A helical lysine stands out on the target, Immunity protein 50 from Bacillota: three aspartates of the starting antibody Fv pair with this one positive charge.

Target sequence: MWHESLDKNVFISNLYNEIPELKNVRIAQIKIVDEGDRVTLVFDMPYFADKPPKKWIDAGYNTTIVYLDFFDIREINLKTVNNRYKGNIQITKDTDSTFTIFVTGSVEAKIKAGIGMIQSIEGYCNQLE

Starting design: VH: EVQLVESGGGLVQPGGSLRLSCAASGFTFSQYDMHWVRQAPGKGLEWVSAISVSGRVTYYADSVKGRFTISRDNSKNTLYLQMNSLRAEDTAVYYCAREGYDLESGTKIFDVWGQGTLVTVSS VL: DIQMTQSPSSLSASVGDRVTITCQASQDIRHKLNWYQQKPGKAPKLLIYDSDDLHTGVPSRFSGSGSGTDFTFTISSLQPEDIATYYCQQLPGRTATFGQGTKVEIK

Predicted structure:
């Protein structure tokens, strides 16, 4: 599963009965920072947490958003022809311990990185209709 | 007993250099992101720098970028701060802090602090 | 950059008084706000995390509340050992920011 090799991956496991595949998810941000040494990928989960913290329930949140950071960037390719990105996200750790991230859909990306982590996971209210 | 102990503080002239150390004991040092936080005399806390578990990812406050370098040696359970081009405004007590992570809320905390080491920059 | 503004900068109160300190973030930080106590000459100590969760061993007279941008820290009945400076702090992943601190003294 996409999260299993990322650093700081325990909290996401507490939120879901089974962590879903990242299919056709809203991609909120793709950021290249630190002179290209870091890429931040921000996306909504396919559905809200099964086991949300009480504070998320009390706030009326309906969407889980994930912030991933990748460091030691070895390759980045990014292509889009439009906006309002949705896509599939695949994250694999290769035998040489590097990450390969593929994004496919209305934005296409390939990222190779030496380090990957779940930087934060938050709730918010998304008004999708 | 979980402990962090800073050392290497002292008096230094403007433009000088100093290396701080933070010795960790009582926990698996290599599993924790680490931070430096400073406090000028009579002033509040100011975050300075962070380093990831592997030592490969570093972050700095704007006030110290390009002058300070954070590093760690996991085989020696030690965190370092190399301070170059020191200025009078760098005068402070420097604390090292361990980044804890509360699994129920997903919240990052500074759950363990050292007692600090004083750096004085004056001519 | 997220800025944290604490109020008041200092206060004096009598033993047994209720003390309230506020912290305002320049952006919505959800519940990701921590409170630290620093007694004179000592390192800071975590009291409250995630806005309102007490750290292990912290007396129940300490409490926190708030979300979004506005947060409150309360000592329900001030004790002599609570003389300290209190800091709010956020840690949104890569950097930490502290409030300026609130010095609490006994009248």
């Amino acid at each position: 599963m996409w999260h299993e090799s990322l650093d700081k991956n325990v909290f996401i496991s507490n939120l879901y009965n089974e962590i879903p595949e990242l299919k056709n998810v809203r991609i909120a941000q793709i950021k290249i920072v630190d002179e290209g040494d870091r890429v931040t990928l921000v996306f909504d989960m396919p559905y809200f947490a099964d086991k949300p913290p009480k504070k998320w329930i009390d706030a009326g949140y309906n969407t889980t958003i994930v912030y991933l950071d990748f460091f030691d960037i070895r390759e980045i390719n990014l292509k889009t022809v439009n906006n309002r990105y949705k896509g599939n996200i695949q994250i694999t750790k290769d035998t040489d311990s590097t990450f390969t991230i593929f994004v496919t859909g209305s934005v296409e990306a390939k990222i190779k990185a030496g380090i990957g982590m779940i930087q934060s996971i938050e709730g918010y209210c998304n008004q999708l209709e | 007993e979980v402990q962090l102990v800073e050392s290497g503080g002292g008096l230094v002239q403007p433009g000088g250099s100093l290396r701080l150390s933070c010795a960790a004991s009582g926990f698996t040092f290599s599993q924790y992101d680490m931070h430096w936080v400073r406090q000028a005399p009579g002033k509040g806390l100011e975050w300075v720098s962070a380093i990831s578990v592997s030592g490969r990812v570093t972050y700095y406050a704007d006030s110290v970028k390009g002058r300070f370098t954070i590093s760690r040696d996991n085989s020696k359970n030690t965190l370092y701060l190399q301070m170059n081009s020191l200025r009078a405004e760098d005068t402070a007590v420097y604390y090292c802090a361990r980044e804890g992570y509360d699994l129920e809320s997903g919240t990052k905390i500074f759950d363990v602090w050292g007692q600090g080491t004083l750096v004085t920059v004056s001519s | 950059d997220i800025q944290m503004t604490q109020s008041p900068s200092s206060l004096s109160a009598s033993v047994g008084d209720r003390v309230t300190i506020t912290c305002q973030a320049s952006q919505d930080i959800r519940h990701k706000l921590n409170w630290y106590q620093q007694k004179p000459g000592k390192a800071p100590k975590l009291l409250i995390y995630d806005s309102d969760d007490l750290h292990t061993g912290v007396p129940s007279r300490f409490s926190g509340s708030g979300s979004g941008t506005d947060f409150t820290f309360t000592i329900s009945s001030l004790q002599p050992e609570d003389i300290a400076t209190y800091y709010c702090q956020q840690l949104p992943g890569r950097t930490a920011t502290f409030g300026q601190g609130t010095k609490v003294e006994i009248k």

Every structure and binding outcome here is computed, and none comes from measurement. Binder residues are marked HC (heavy chain) or LC (light chain) and numbered sequentially along each chain, not by an antibody scheme. Unmarked residues belong to the target. Each step modifies the incumbent, the best design so far.

## Step 1: HC 56, LC 50

Problem: Is binding impaired by HC Arg56Phe/LC Asp50Tyr?

Solution: Yes, predicted binding is impaired. The replacements remove salt bridges from HC Arg56 to target Asp72 and from LC Asp50 to Lys55, the helical lysine. The variant cannot be placed reliably, and neither replacement can be blamed alone.

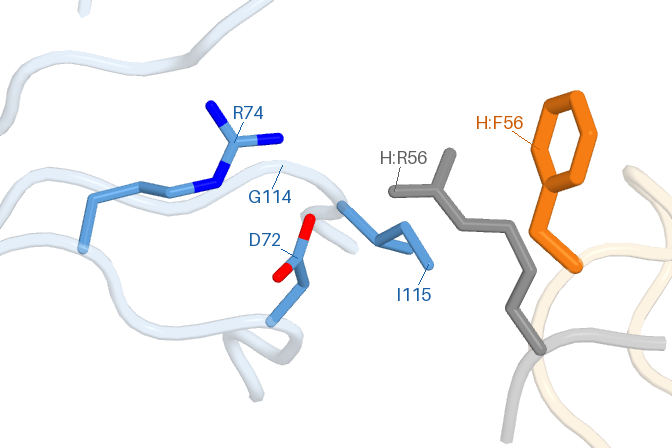
HC Arg56Phe, with the old side chain gray, the new one orange, and target Asp72, Arg74, Gly114 and Ile115 blue. Only one of the repeated predictions is pictured each time, with dashes for its possible hydrogen bonds; the text goes by what most predictions agree on, which may be fewer bonds.

## Step 2: LC 31

Problem: At best estimate, does LC His31Gly strengthen, weaken or preserve binding?

Solution: It roughly preserves it, by this prediction. Glycine gives up packing against Lys55, and the pose shifts. HC Arg56 loses its salt bridge while HC Val53 gains Asp7 and Lys8, among other exchanges that may cancel out. The incumbent stays.

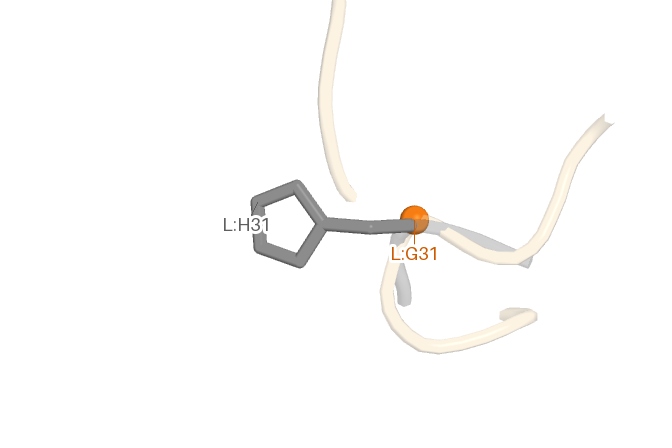
HC and LC of the old binder are laid onto the new pose in this close-up of LC His31Gly.

## Step 3: HC 57

Problem: Is HC Val57Ile harmful or helpful?

Solution: Neither, the prediction suggests. Isoleucine, one carbon larger, rests against Phe71 and Ile115 as valine does. Valine is retained.

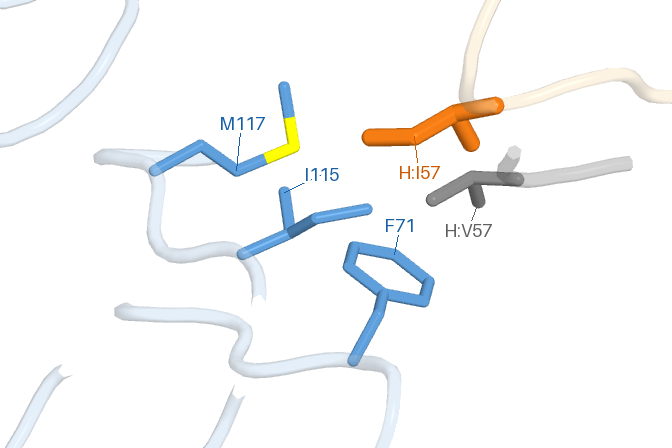
HC Val57Ile beside target Phe71, Ile115 and Met117.

## Step 4: HC 99, LC 52

Problem: Is binding gained or reduced with HC Glu99Thr/LC Asp52Ser?

Solution: Greatly reduced, as modelled. HC Glu99 pairs with Lys8 and LC Asp52 with Lys55, and neutral hydroxyls cannot form these salt bridges. Lost attraction is a plausible cause, though there is no dependable structure to inspect.

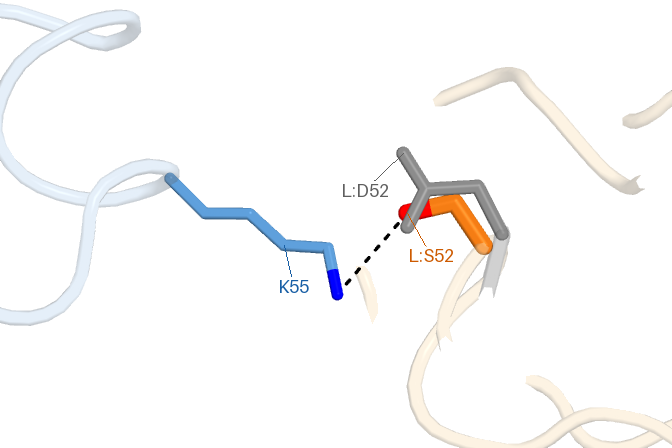
LC Asp52Ser beside target Lys55.

## Step 5: HC 57

Problem: Is binding impaired by HC Val57Tyr?

Solution: Yes, it is predicted to be. Valine's fit against Phe71 and Ile115 gives way to an uncertain binding arrangement. Since isoleucine is tolerated, the aromatic ring may be too bulky.

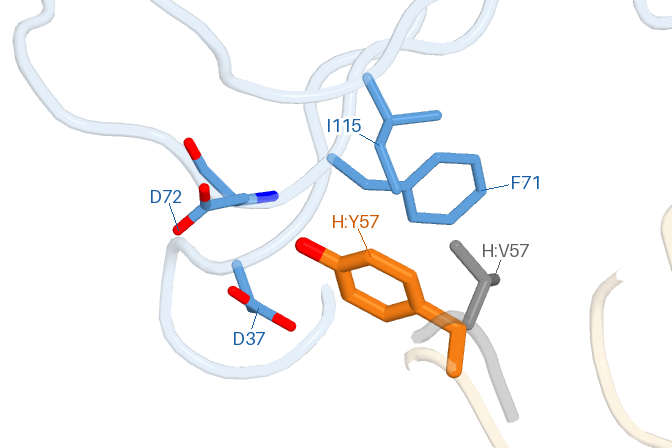
HC Val57Tyr among target Asp37, Phe71, Asp72 and Ile115.

## Step 6: HC 106, LC 52

Problem: Would you expect HC Gly106Trp/LC Asp52Gly to strengthen, weaken or preserve binding?

Solution: Binding is roughly preserved, by this computed estimate. HC Gly106 only grazes Phe11, whereas tryptophan lies against Phe11, Asn14, Leu15, Pro53 and Trp56. However, LC 52 loses its bridge to Lys55, and the pose shifts. Gains may offset losses, and neither replacement is kept.

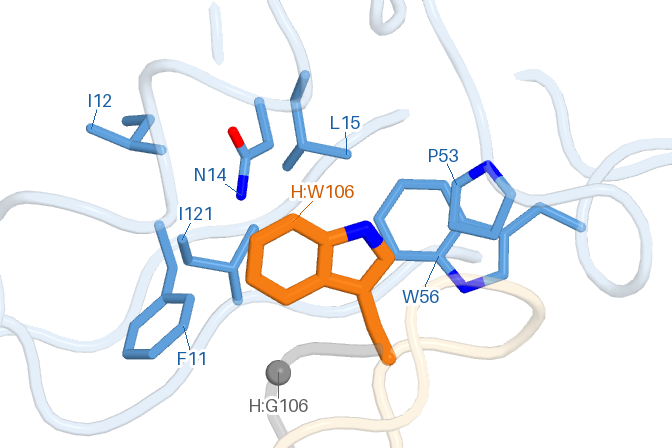
HC Gly106Trp among target Phe11, Asn14, Leu15, Pro53 and Trp56.

## Step 7: HC 33 and 56, LC 30

Problem: Is HC Asp33Ser/HC Arg56Asn/LC Arg30Gln harmful or helpful?

Solution: Harmful, according to the prediction. Three charged residues turn neutral, removing salt bridges to Lys8 and Asp72 and replacing the arginine that meets Glu122 and Gly123. No trustworthy pose emerges, and their separate effects are unknown.

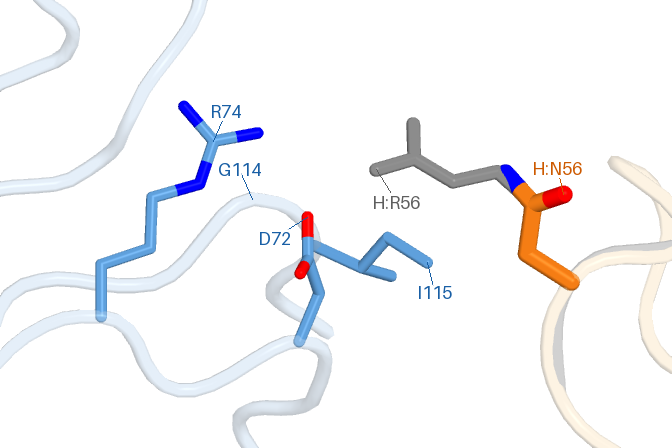
HC Arg56Asn, laid onto the earlier pose, near target Asp72, Arg74 and Ile115.

## Step 8: HC 33

Problem: Is binding gained or reduced with HC Asp33Pro?

Solution: Predicted binding is reduced. Proline cannot keep aspartate's salt bridge to Lys8, and it also constrains the backbone. With the pose unresolved, either could be responsible.

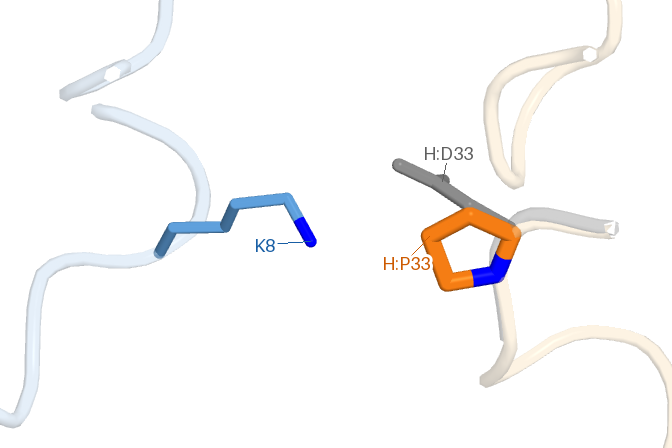
HC Asp33Pro, laid onto the earlier pose, near target Lys8.

## Step 9: HC 106

Problem: Is binding impaired by HC Gly106Met?

Solution: Not at all; predicted binding is greatly enhanced. Where glycine hardly reaches Phe11, methionine nestles against Phe11, Leu15 and Ile121. Its flexible, nonpolar chain probably fills this hydrophobic patch, without the pose shift seen in the tryptophan-containing variant. This becomes the incumbent.

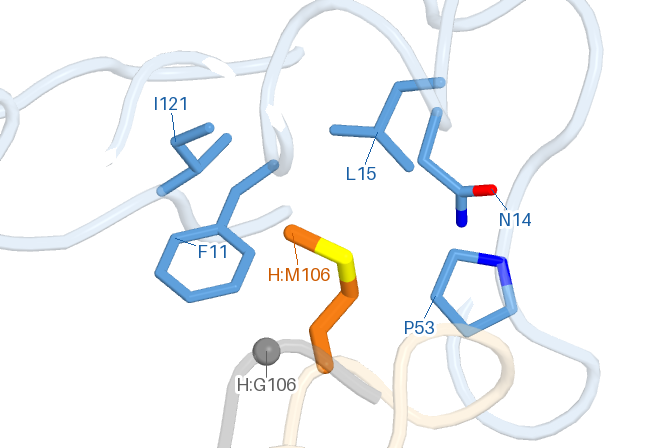
HC Gly106Met among target Phe11, Asn14, Leu15, Pro53 and Ile121.

## Step 10: HC 101 and 104, LC 53

Problem: At best estimate, does HC Tyr101Gly/HC Glu104Tyr/LC Asp53Glu strengthen, weaken or preserve binding?

Solution: It weakens it severely, by this prediction. HC Tyr104 gains packing against Leu15 and Pro53, but HC Gly101 scarcely meets Phe11 and LC Glu53 loses the Lys55 bridge. In the shifted pose, HC Leu103 leaves Val10 and Asn14 and HC Met106 leaves Leu15, suggesting that CDR-H3, their loop, sits less well.

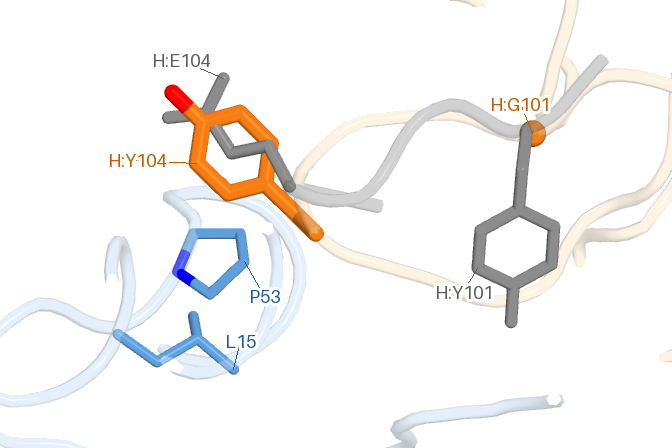
HC Glu104Tyr/HC Tyr101Gly near target Leu15 and Pro53, with the old binder laid onto the new pose.

## Step 11: HC 101

Problem: Is HC Tyr101Gln harmful or helpful?

Solution: Harmful, as computed. Glutamine still meets Phe11, but HC Leu103 loses its backbone hydrogen bond to Asn14 and HC Met106 loses Ile121. The aromatic ring may help position its neighbours.

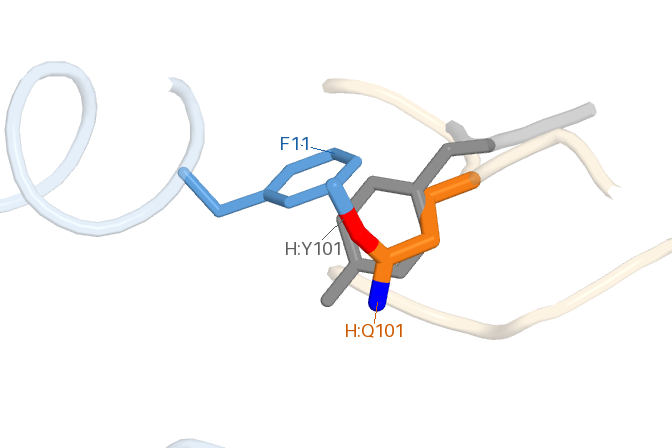
HC Tyr101Gln beside target Phe11.

## Step 12: HC 59 and 106, LC 30

Problem: Is binding gained or reduced with HC Tyr59Met/HC Met106Val/LC Arg30Thr?

Solution: Reduced, in the prediction. The shorter HC Val106 keeps Leu15 but loses Phe11 and Ile121. LC Thr30 lacks arginine's salt bridge to Glu122 and hydrogen bond to the Gly123 backbone, while HC 59 loses only glancing contacts. Lost reach probably matters, but no replacement is isolated.

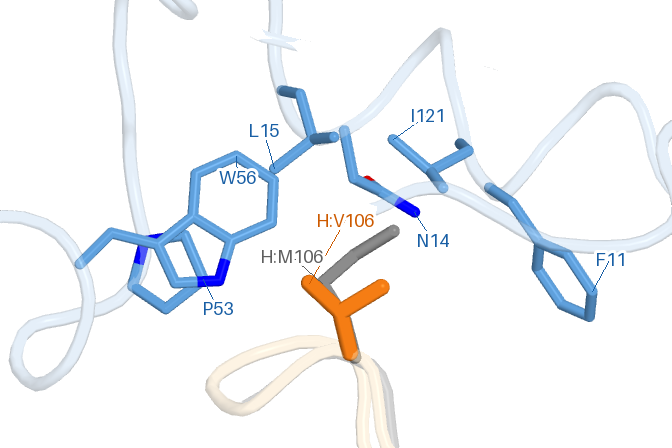
HC Met106Val among target Phe11, Leu15, Pro53, Trp56 and Ile121.

## Step 13: HC 57

Problem: Is binding impaired by HC Val57Ala?

Solution: Yes, modelled binding is impaired. Valine covers Phe71, Ile115 and Met117, while alanine just brushes Ile115. Taken with isoleucine and tyrosine, this suggests a preference for a medium-sized, branched hydrophobic residue.

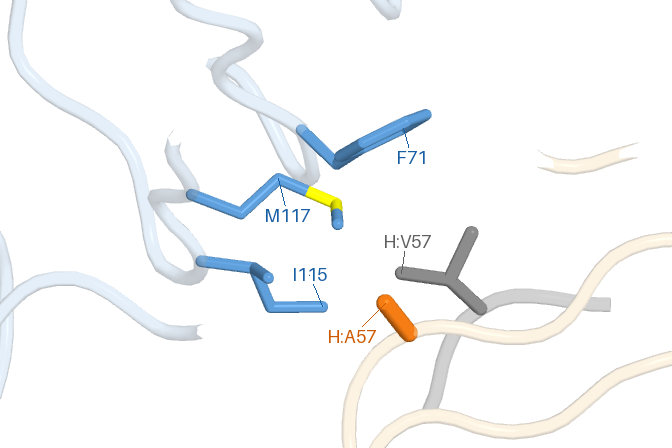
HC Val57Ala beside target Phe71, Ile115 and Met117.

## Step 14: HC 104, LC 92

Problem: Would you expect HC Glu104Ser/LC Pro92Phe to strengthen, weaken or preserve binding?

Solution: Binding strengthens, by this computed estimate. HC 104 skims Pro53 before and after, and LC Phe92 only grazes Glu122 where proline has no lasting contact. These contacts do not explain the gain. Both replacements carry forward.

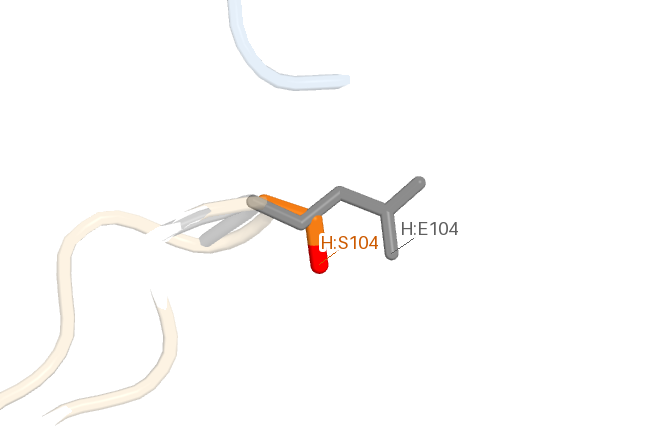
HC Glu104Ser, with no target residue near enough to draw.

## Step 15: HC 56, LC 92 and 94

Problem: Is HC Arg56Tyr/LC Phe92Tyr/LC Arg94Glu harmful or helpful?

Solution: Helpful, the prediction suggests. HC Tyr56 trades the Asp72 salt bridge for a hydrogen bond to Asp37 and packing across Phe71, Asp72 and Ile115. LC Tyr92, with its added hydroxyl, hydrogen-bonds to Glu122. LC Glu94 turns repulsion from Arg38 into a salt bridge, but does the reverse at Asp69. All three join the incumbent, their individual contributions unknown.

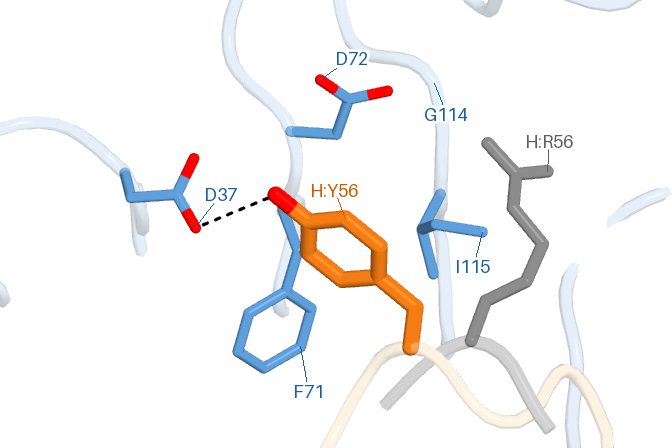
HC Arg56Tyr among target Asp37, Phe71, Asp72 and Ile115.

## Step 16: HC 103 and 104, LC 53

Problem: Is binding gained or reduced with HC Leu103Gly/HC Ser104Val/LC Asp53Glu?

Solution: Sharply reduced, as modelled. HC Gly103 loses leucine's packing against Val10 and Phe11 and its backbone hydrogen bond to Asn14. HC Val104 remains peripheral and LC Glu53 keeps the Lys55 bridge, so the missing leucine is the likeliest cause, though it is not tested alone.

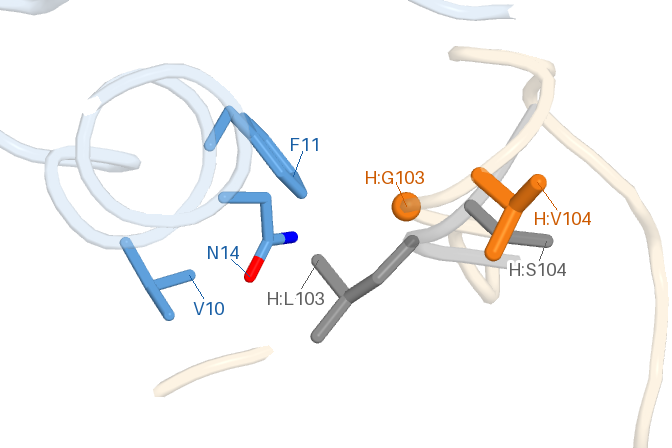
HC Leu103Gly/HC Ser104Val near target Val10, Phe11 and Asn14.

## Step 17: HC 101

Problem: Is the present incumbent's binding impaired by HC Tyr101Gln?

Solution: Yes, heavily, by this prediction. Tyrosine now covers Val10 and Phe11, whereas glutamine holds no stable contact, and LC Tyr92 also loses Glu122. The penalty exceeds that in step 11, perhaps because more of the interface now depends on the ring.

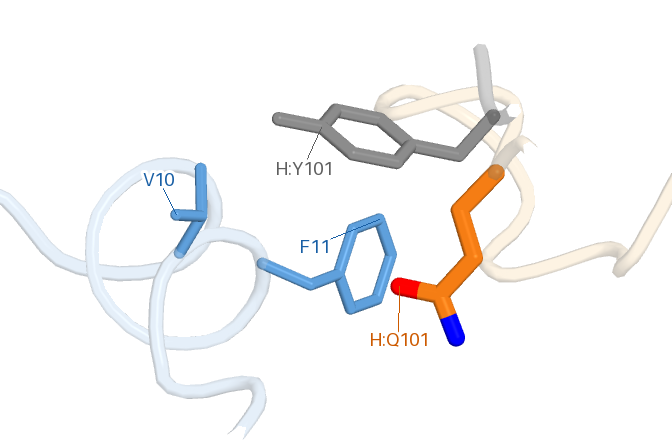
HC Tyr101Gln beside target Val10 and Phe11.

## What the target wants

The best design comes from step 15 and carries HC Arg56Tyr/HC Glu104Ser/HC Gly106Met/LC Pro92Tyr/LC Arg94Glu. It is predicted to bind far better than the start, with a confidently modelled interface.

Final design: VH: EVQLVESGGGLVQPGGSLRLSCAASGFTFSQYDMHWVRQAPGKGLEWVSAISVSGYVTYYADSVKGRFTISRDNSKNTLYLQMNSLRAEDTAVYYCAREGYDLSSMTKIFDVWGQGTLVTVSS VL: DIQMTQSPSSLSASVGDRVTITCQASQDIRHKLNWYQQKPGKAPKLLIYDSDDLHTGVPSRFSGSGSGTDFTFTISSLQPEDIATYYCQQLYGETATFGQGTKVEIK

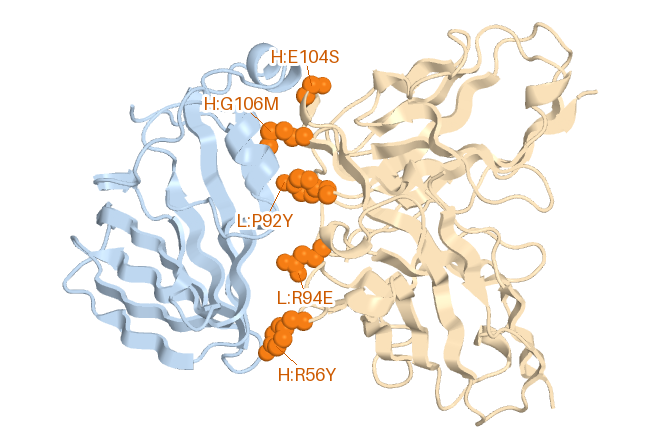
The final complex, with the target pale blue, the binder pale orange, and side chains that differ from the start as orange spheres.

The predictions favor hydrophobic coverage around target Phe11: tyrosine at HC 101, leucine at HC 103 and, most clearly, a long, flexible methionine at HC 106. Beside Phe71, they favor valine or isoleucine at HC 57.

Around these patches, they favor acids at HC 33 and HC 99 for Lys8, aspartates at LC 50, LC 52 and LC 53 for Lys55, and arginine at LC 30 for Glu122, although this evidence comes mostly from combined replacements. Hydrogen-bonding tyrosines at HC 56 and LC 92, glutamate at LC 94 and serine at HC 104 are supported only in combination.

They disfavor very small or bulky residues at HC 57, stripping away the acids that meet the two lysines, and trimming the CDR-H3 side chains that cover Phe11.